Changes to a nanobody against methylated-DNA--protein-cysteine methyltransferase

The target is methylated-DNA--protein-cysteine methyltransferase from Baetidae, possibly a single domain of it.

Target sequence: MKKCANKLSQIVVTSPIGNILVEFCTFGLHSVNQDPEINDRNFQPDFRRKVEILDTSSSLKSNQHALNCVHWLDTYFHNSNALTGVSEQQLFCTIEQTTDAPFYDKVYVALLKVPFGKTVSYKELATLAGSPKATRAAGSAMANNPFQLMVPCHRVLPSPSTSGKQRVGNYSSGKKVSVKEWLLVHEGHGLKNGHLV

Starting nanobody, numbered sequentially along the chain: QVQLVESGGGLVRPGGSLRLSCAASGSDFDRYFFGWYRQAPGKQRELVARIYPSGYTKYADSVKGRFTISRDNAKNAVYLQMNSLKPEDTAVYYCNARLFNPRGGDYWGQGTQVTVSS

In silico complex, binder last:
Amino acid sequence: MKKCANKLSQIVVTSPIGNILVEFCTFGLHSVNQDPEINDRNFQPDFRRKVEILDTSSSLKSNQHALNCVHWLDTYFHNSNALTGVSEQQLFCTIEQTTDAPFYDKVYVALLKVPFGKTVSYKELATLAGSPKATRAAGSAMANNPFQLMVPCHRVLPSPSTSGKQRVGNYSSGKKVSVKEWLLVHEGHGLKNGHLV
Amino acid sequence: QVQLVESGGGLVRPGGSLRLSCAASGSDFDRYFFGWYRQAPGKQRELVARIYPSGYTKYADSVKGRFTISRDNAKNAVYLQMNSLKPEDTAVYYCNARLFNPRGGDYWGQGTQVTVSS
């Protein structure tokens, strides 16, 4: 199966965690990612910041995939109870589903089932993806996630210590740990010194 | 994948202007967002300006009102117009390109020197 060759459009969306970069075609989303310049030194979240499309053509502002993406993001941040029963996979480009890394695709499908407010370990995720011993490969899949938030890699944590302490772990190769912490607190978790409480 | 070559740097007096150019070769120019970064001796590299495919721009506070980033998709080029230059703007300036998809990588030019000196 060929990867999607359709013309891509791009929008920038404001959010409580800063700007979100969105790319899509006529068949749906290709990527959703926080601005890569956001890091632990400059992250300034604001729960009240609106989710809206920045300065772009009027045709893109009325595009149904763009509007569906904005609606999902707004619901995630400002009306999270309404996420119950939503299928994020319906937002994604139906053609972009490829076999370049079939295990990564299985990991993402498993992650889509981890609901708001829940977490899994890397080991649990590898098991859910059908390869219980592939913990390192599950971690690599997280680094390659094209759909931040929608495929909720922030809900994946290291295994608890022998004392039962649950570390939050890395996010975006360790550059955005504070973002992961904010997202977990937003999802209802307590946080103390890099650990869930 | 994309290759980036900066040009237009040089020596200029305080209050002067320079226009930096970044020529991009490769495919998919329209999909990239671009940034200009600078690095002074002994300092960390910092973002100066960024431009997205939509035309949206973002600037460091230290350069707002003085610098303008632009892009020309027909010429596969990105520009930084630098006005009212100050000695503290002295640095090597780098062009950067990234795709919205993080798997697309992070591409840098080799840099161009800007020196602002009285």
């Amino acid at each position: 199966m060929k990867k999607c060759a359709n013309k891509l459009s791009q929008i920038v969306v404001t959010s409580p965690i800063g700007n979100i970069l969105v790319e899509f075609c006529t068949f749906g989303l290709h990527s959703v990612n926080q601005d890569p310049e956001i890091n632990d030194r400059n992250f300034q979240p604001d729960f009240r910041r609106k989710v809206e499309i920045l300065d772009t053509s009027s045709s893109l502002k009325s595009n149904q995939h763009a509007l569906n993406c904005v609606h999902w993001l707004d619901t995630y941040f400002h009306n999270s109870n309404a996420l119950t029963g939503v299928s994020e996979q319906q937002l994604f480009c139906t053609i972009e589903q490829t076999t370049d890394a079939p295990f990564y695709d299985k990991v993402y499908v498993a992650l889509l089932k981890v609901p708001f407010g829940k977490t899994v370990s890397y080991k649990e995720l590898a098991t859910l993806a059908g390869s219980p011993k592939a913990t390192r490969a599950a971690g690599s899949a997280m680094a390659n996630n094209p759909f931040q938030l929608m495929v909720p890699c922030h809900r994946v944590l290291p295994s608890p210590s022998t004392s039962g302490k649950q570390r939050v772990g890395n996010y975006s190769s360790g550059k955005k740990v504070s973002v992961k912490e904010w997202l977990l607190v937003h999802e209802g978790h307590g946080l103390k010194n890099g650990h869930l409480v | 994948q994309v290759q980036l070559v900066e040009s237009g740097g040089g020596l200029v007096r305080p209050g002067g202007s320079l226009r930096l150019s970044c020529a991009a070769s490769g495919s998919d120019f329209d999909r990239y967002f671009f940034g200009w970064y600078r690095q002074a001796p002994g300092k960390q590299r910092e973002l100066v300006a960024r431009i997205y495919p939509s035309g949206y721009t973002k600037y460091a506070d230290s350069v707002k009102g003085r610098f303008t980033i632009s892009r020309d998709n027909a010429k596969n080029a990105v520009y930084l117009q630098m006005n009212s230059l100050k000695p503290e703007d002295t640095a090597v300036y780098y062009c950067n390109a990234r795709l919205f998809n993080p798997r697309g990588g992070d591409y840098w030019g080799q840099g161009t020197q800007v020196t602002v000196s009285s």

All the structures and binding effects described here were computed, and none was measured.

The first trial changed the binder's CDR3 with Phe100Pro. Judged against the starting design, it conferred diminished predicted binding. Phe100 had rested against the target's Gln10, Leu21 and Val22, and its backbone had made a hydrogen bond to the target's Asn33. The proline variant could not be placed reliably on the target. Proline lacks both the broad ring and a backbone NH, and it restricts the loop, so any of these could have been the cost. The starting sequence remained the working design.

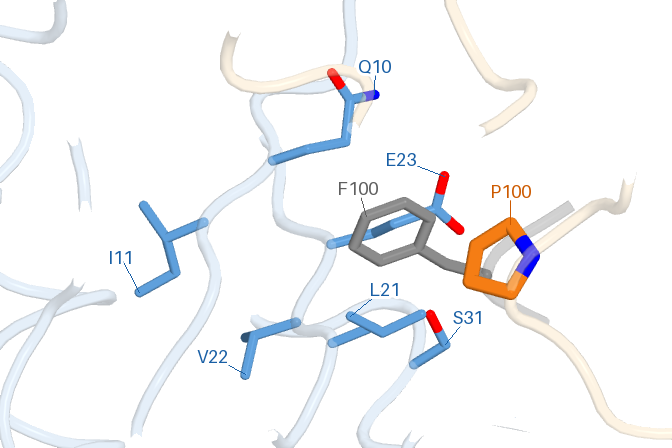
Phe100Pro beside target Gln10, Leu21, Val22 and Glu23, with the old side chain in gray, the new one in orange and the target's residues in blue. Dashes in these pictures mark polar contacts in a single prediction; the description keeps to bonds found in a majority of the models.

Against the working design, Arg98Phe, also in CDR3, was predicted to lose on binding by a wide margin. Arg98 had lain against the target's Pro36, and with phenylalanine there the model found no convincing complex. An aromatic ring can be a good partner for proline, but the next target residue is the acidic Glu37, and a flexible, positive side chain may have suited that spot better.

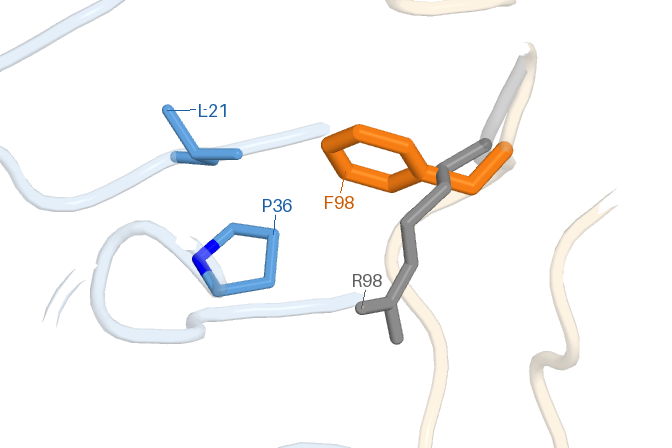
Arg98Phe, laid onto the earlier design's pose, near target Leu21 and Pro36.

The Pro102Ile variant, changed further along CDR3, was predicted to bind about as strongly as the working design. Isoleucine kept the proline's contact with the target's Asn33 and also reached Pro36. Elsewhere, the binder's Ser54 came to touch the target's Asp55, while its Tyr52 lost a hydrogen bond to Asp35. These gains and losses may have cancelled, and the loop did not seem to depend on the proline's rigidity. The change was not carried forward.

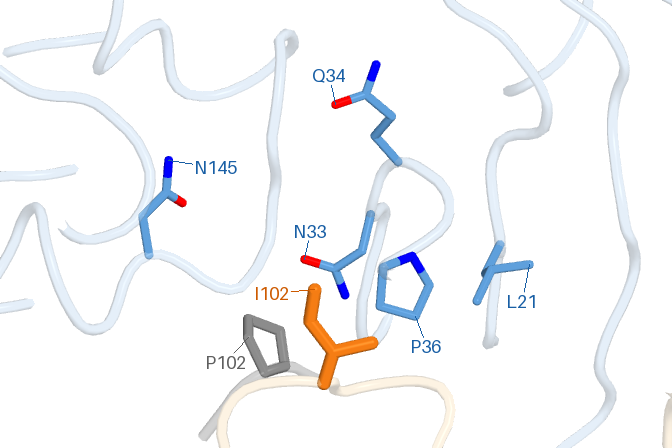
Pro102Ile with target Leu21, Asn33, Gln34 and Pro36.

With Tyr56Val in CDR2, modelled binding was enhanced. The tyrosine had leaned on the target's Val12 and Leu54, two nonpolar side chains. Valine gave up Val12, stayed with Leu54 and picked up Asp55. That exchange was not an obvious gain in itself, but a compact aliphatic group may have settled here more easily than a large ring tipped with a hydroxyl. This variant became the working design.

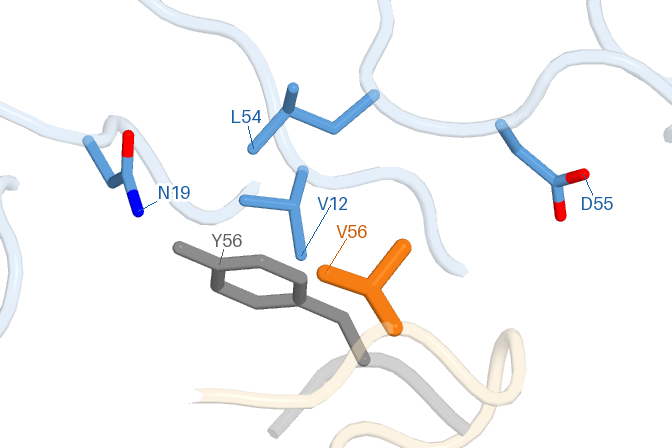
Tyr56Val with target Val12, Leu54 and Asp55.

With Arg98His in CDR3, the binder's hold on the target was expected to loosen greatly. In place of the arginine's contact with the target's Pro36, there was again no dependable binding arrangement. Histidine is polar, but it is shorter than arginine and mostly uncharged at neutral pH. Together with the phenylalanine result, this suggested that the position needed reach, positive charge or both. Arg98 stayed.

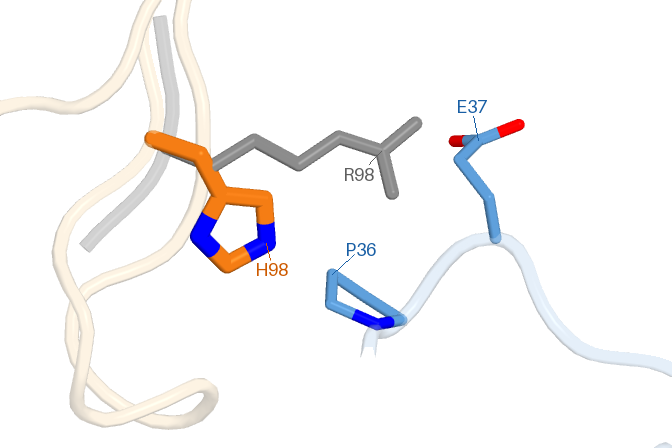
Arg98His near target Pro36 and Glu37.

Judged against the working design, Arg103Ser in CDR3 reduced predicted binding. In that design the arginine had made a hydrogen bond to the backbone of the target's Ala143, whereas serine only grazed Ala143 and Asn144. Serine can form hydrogen bonds too, but it was probably too short to bridge the gap from this part of the loop. The arginine was retained.

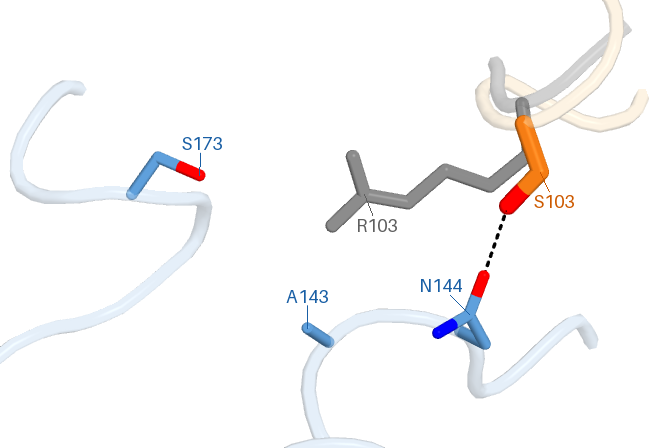
Arg103Ser with target Ala143, Asn144 and Ser173.

Phe33Tyr, in CDR1, was predicted to lose to the working design on binding. Both rings sat against the target's Leu21 and Pro36, so the contacts alone did not explain the difference. One possibility is that the added hydroxyl crowded this nonpolar site, or shed water there without finding a hydrogen-bond partner. The change was dropped.

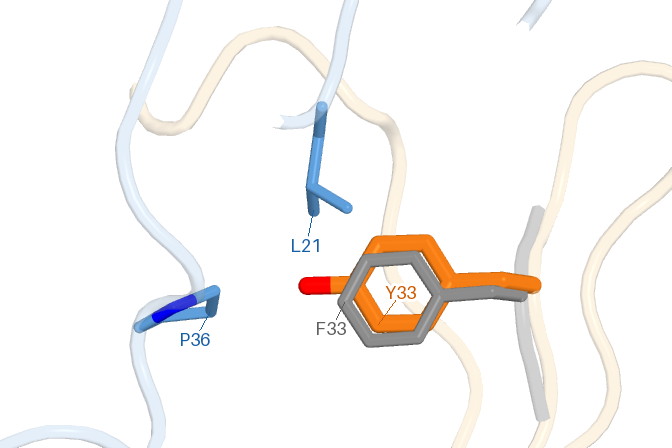
Phe33Tyr with target Leu21 and Pro36.

The Asn101Ser variant, altered in CDR3, was computed to bind far less strongly. Asn101 had only brushed the target's Ser31, Asn33 and Pro146, yet the serine variant had no trustworthy position on the target. Such light contacts did not account for so large an effect. The asparagine may have helped shape the loop that presents its neighbor, Phe100, and it was kept.

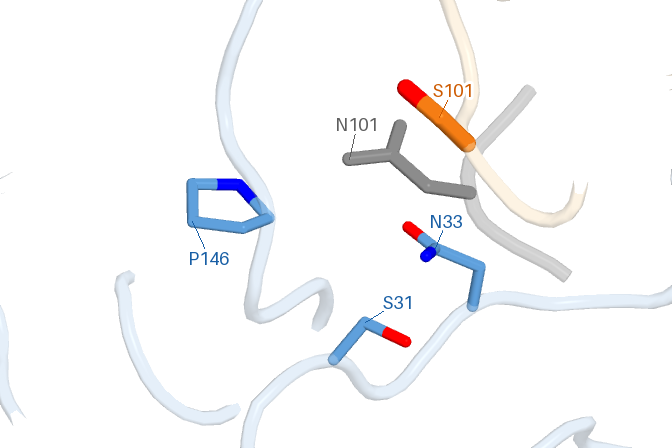
Asn101Ser near target Ser31, Asn33 and Pro146.

For Phe33Trp in CDR1, modelled binding was sharply diminished. Phenylalanine had fitted against the target's Leu21 and Pro36, but with tryptophan the complex could not be modelled with confidence. Tyrosine and tryptophan both add bulk and a polar group, and the larger of them did more harm. I would infer a snug, nonpolar site that phenylalanine already filled, and Phe33 remained.

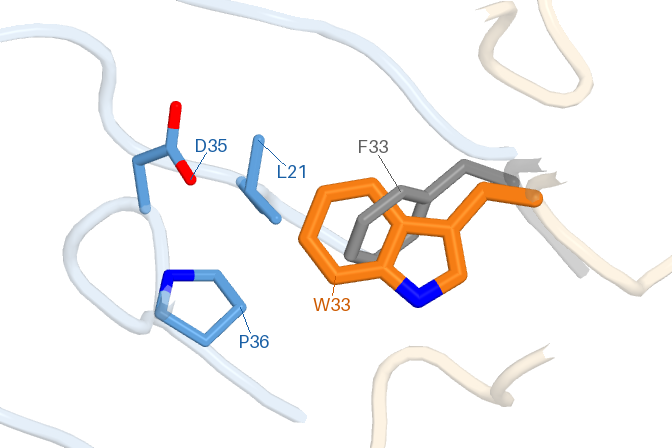
Phe33Trp near target Leu21, Asp35 and Pro36.

Once Arg31His was introduced in CDR1, the binder's predicted grip became much weaker. Arg31 had done two jobs, lying along the target's Leu8 and forming a salt bridge with Glu23. The histidine variant gave no reliable complex. A short, largely neutral ring would be a poor substitute for a long side chain ending in a positive charge, which probably explained the loss. The working design was unchanged.

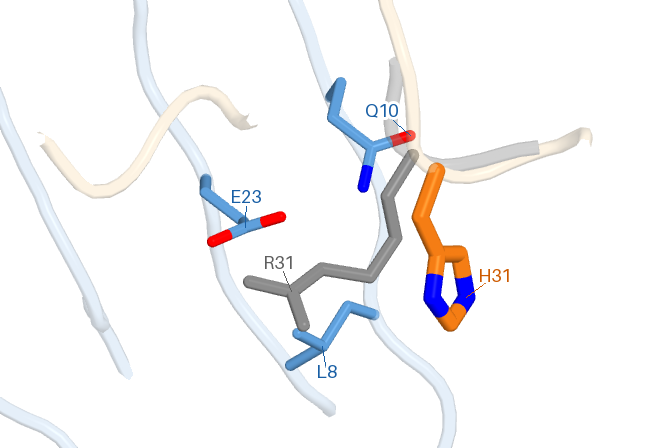
Arg31His near target Leu8, Gln10 and Glu23.

Compared with the working design, Phe100Val in CDR3 greatly diminished predicted binding. The phenylalanine had spanned the target's Gln10, Leu21 and Val22, and with valine the binder's placement became uncertain. Unlike proline, valine keeps the backbone NH, so the two trials together pointed to the loss of the ring as a shared cause. A small nonpolar side chain apparently could not cover this stretch of the target's strands, and Phe100 stayed.

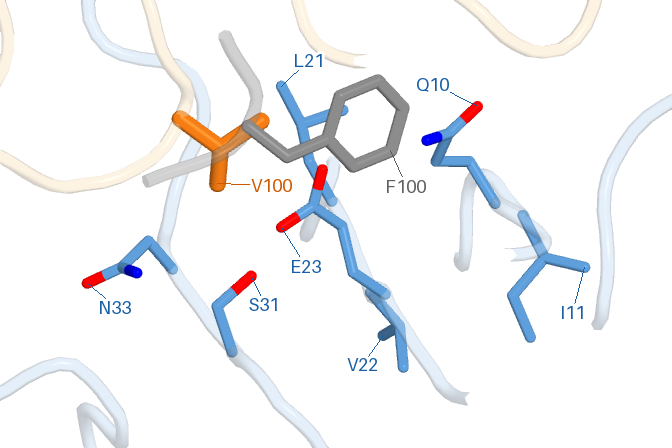
Phe100Val near target Gln10, Leu21, Val22 and Glu23.

Against the working design, Asn101Met in CDR3 lost heavily on computed binding. The asparagine's glancing contacts with the target's Ser31, Asn33 and Pro146 gave way to a model with no settled binding mode. A smaller polar residue and a longer nonpolar one had now both fared badly. That fitted a role for asparagine's particular shape or amide group, although the contacts did not reveal it. Methionine was not adopted.

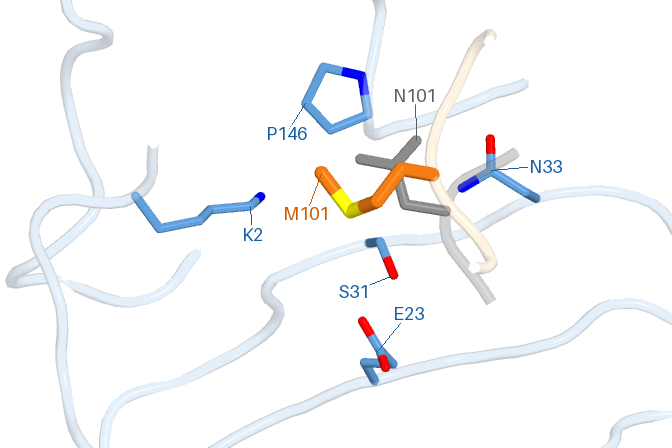
Asn101Met near target Glu23, Ser31, Asn33 and Pro146.

The Leu99Gly variant, also changed in CDR3, was expected to bind much less strongly. Neither residue made steady contact with the target, and the only interface difference was a new hydrogen bond from the binder's Arg103 to the target's Asn144, which did not explain a loss. Glycine removes the side chain and frees the backbone, so it may have left the loop between Arg98 and Phe100 poorly supported. Leu99 was kept.

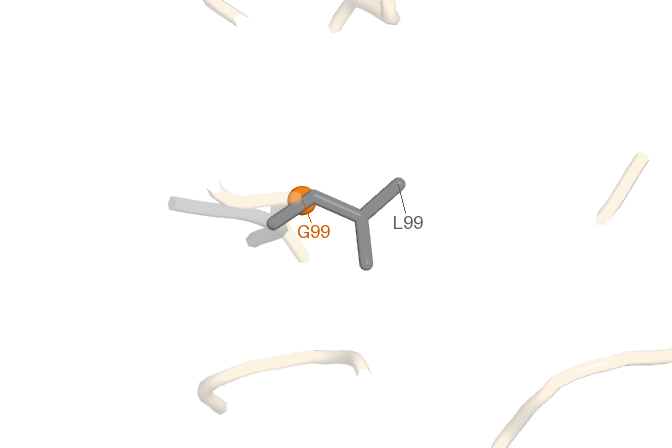
Leu99Gly, with no target residue close enough to be drawn.

With Val56Leu in CDR2, predicted binding was enhanced. Valine had touched the target's Leu54 and Asp55. Leucine, one carbon longer, kept Leu54, left Asp55 and regained the Val12 contact that the original tyrosine had made. It thus met both nonpolar residues with a purely aliphatic side chain, plausibly a better match than either predecessor. The Leu56 variant became the working design.

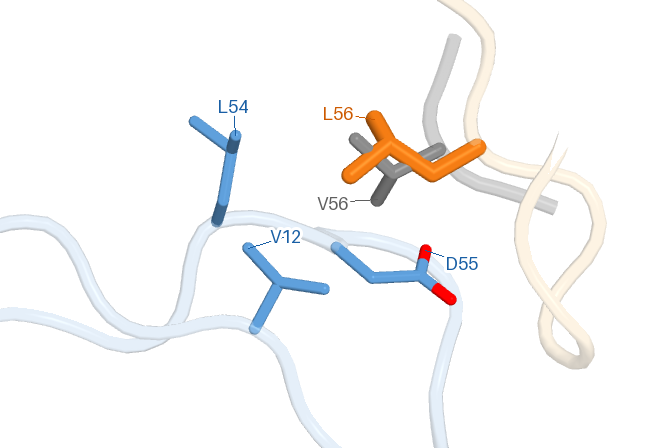
Val56Leu with target Val12, Leu54 and Asp55.

When Pro53Ile was present in CDR2, the binder's hold was predicted to loosen markedly. Proline and isoleucine both contacted the target's Gln10, so the contacts offered no explanation. Proline may have fixed the turn of this short loop, next to the binder's Tyr52, in a way that the bulkier, less constrained isoleucine could not. The change was set aside.

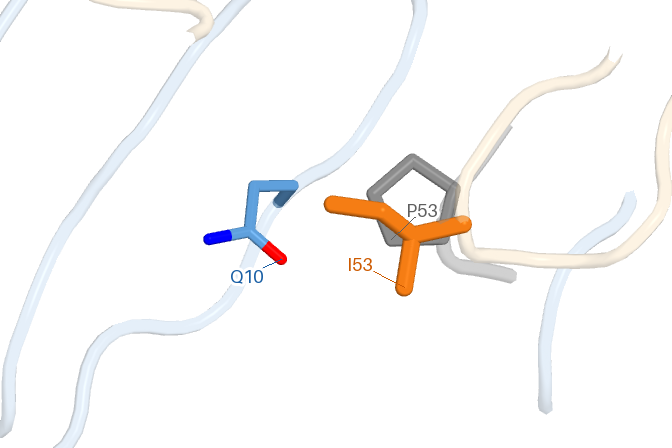
Pro53Ile with target Gln10.

Judged against the working design, Leu56Arg in CDR2 brought a large fall in predicted binding. Arginine still touched the target's Leu54 but lost Val12, and it formed no salt bridge with the nearby Asp55. Valine had also missed Val12 and had nevertheless improved on tyrosine, so the likelier problem was a long, charged side chain on a nonpolar patch. Leucine remained.

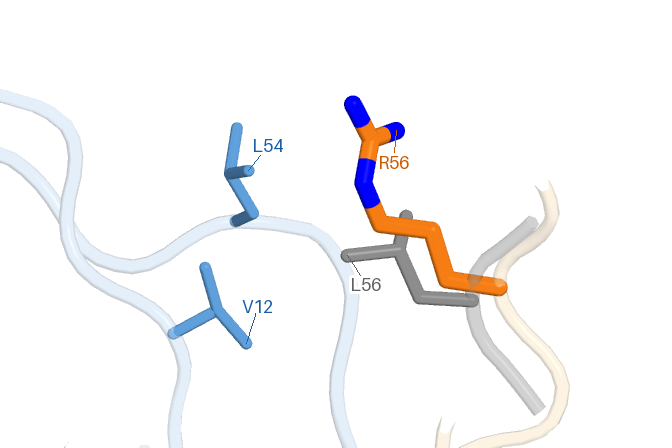
Leu56Arg with target Val12 and Leu54.

Lys58Asp, in CDR2, was predicted to beat the working design on binding. Lys58 had formed a salt bridge with the target's Asp35, whereas the aspartate made no steady contact. The binder's framework residue Leu47 gained a contact with the target's Glu37, while its Arg50 lost a salt bridge to that same residue. These contacts did not explain the improvement, since giving up salt bridges would ordinarily be a cost. Removing a positive charge near Arg50 may have eased repulsion within the binder, but that is conjecture. The change was carried into the working design.

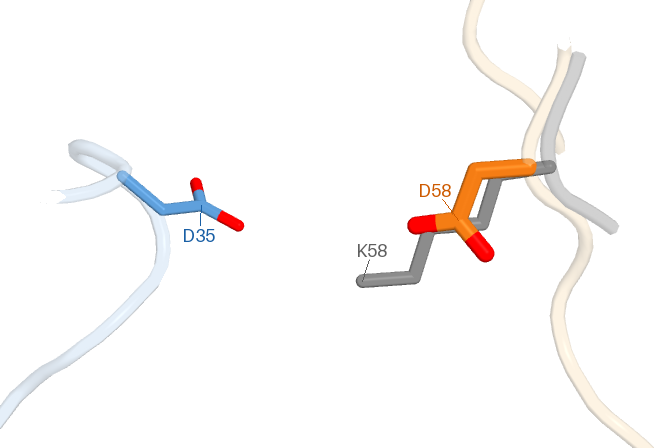
Lys58Asp near target Asp35.

The Arg31Met variant, altered in CDR1, was predicted to bind far less strongly. Methionine preserved the contact with the target's Leu8 but could not form the salt bridge to Glu23. The binder's Pro53 and Ser54 also lost their contacts with the target's Gln10 and Asp55, respectively. As with histidine, the result suggested that the charge pair mattered, and it may have helped to seat neighboring CDR2 as well. Arg31 was retained.

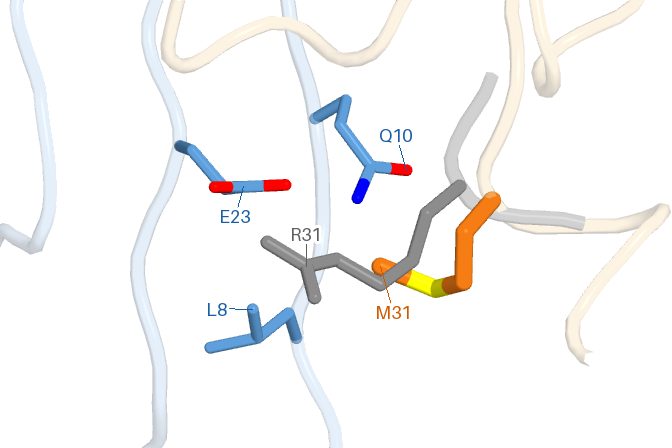
Arg31Met with target Leu8, Gln10 and Glu23.

The best design overall was Tyr56Leu/Lys58Asp, with far better predicted binding than the start and a confidently modelled interface.

Final sequence: QVQLVESGGGLVRPGGSLRLSCAASGSDFDRYFFGWYRQAPGKQRELVARIYPSGLTDYADSVKGRFTISRDNAKNAVYLQMNSLKPEDTAVYYCNARLFNPRGGDYWGQGTQVTVSS

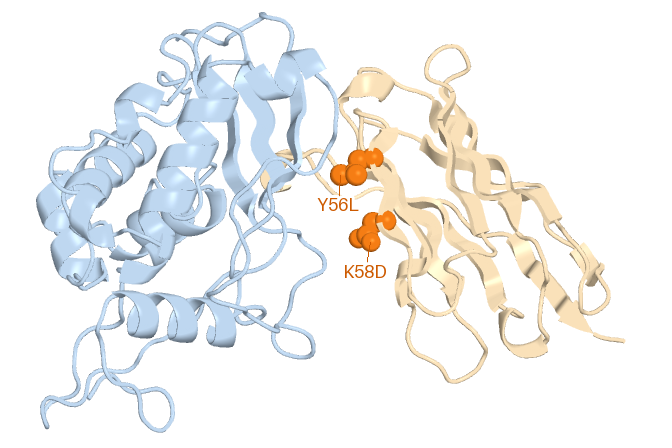
The whole final complex, with the target in pale blue, the binder in pale orange and the side chains that differ from the start as orange spheres.

For this target, the predictions favored nonpolar side chains of the right size on the exposed strands. The binder's Phe100 covered the target's Gln10, Val12, Leu21, Val22 and Glu23 in the final model, and its Phe33 fitted against Leu21 and Pro36. Tyr52 added contacts with the target's Val12 and Leu21, though it was never varied. Binder position 56, facing the target's Val12 and Leu54, did best with leucine.

Around that core, the predictions favored long, positive side chains on the binder: Arg31 paired with the target's Glu23, Arg98 lay against Pro36 and paired with Glu37, and Arg103 made a hydrogen bond to Asn144. The binder's Arg50 met the target's Asp35, and its framework Tyr37 and Leu47 met Glu37, although none of these was tested. Positive charge was not favored everywhere, since aspartate outperformed lysine at binder position 58.

The changes to avoid in the binder, going by these predictions, were shrinking Phe100, enlarging Phe33, putting arginine at 56 and removing the charges at 31, 98 or 103. Pro53, Leu99 and Asn101 were also best left alone despite little or no target contact, perhaps because they shaped the loops, while position 102 accepted either proline or isoleucine.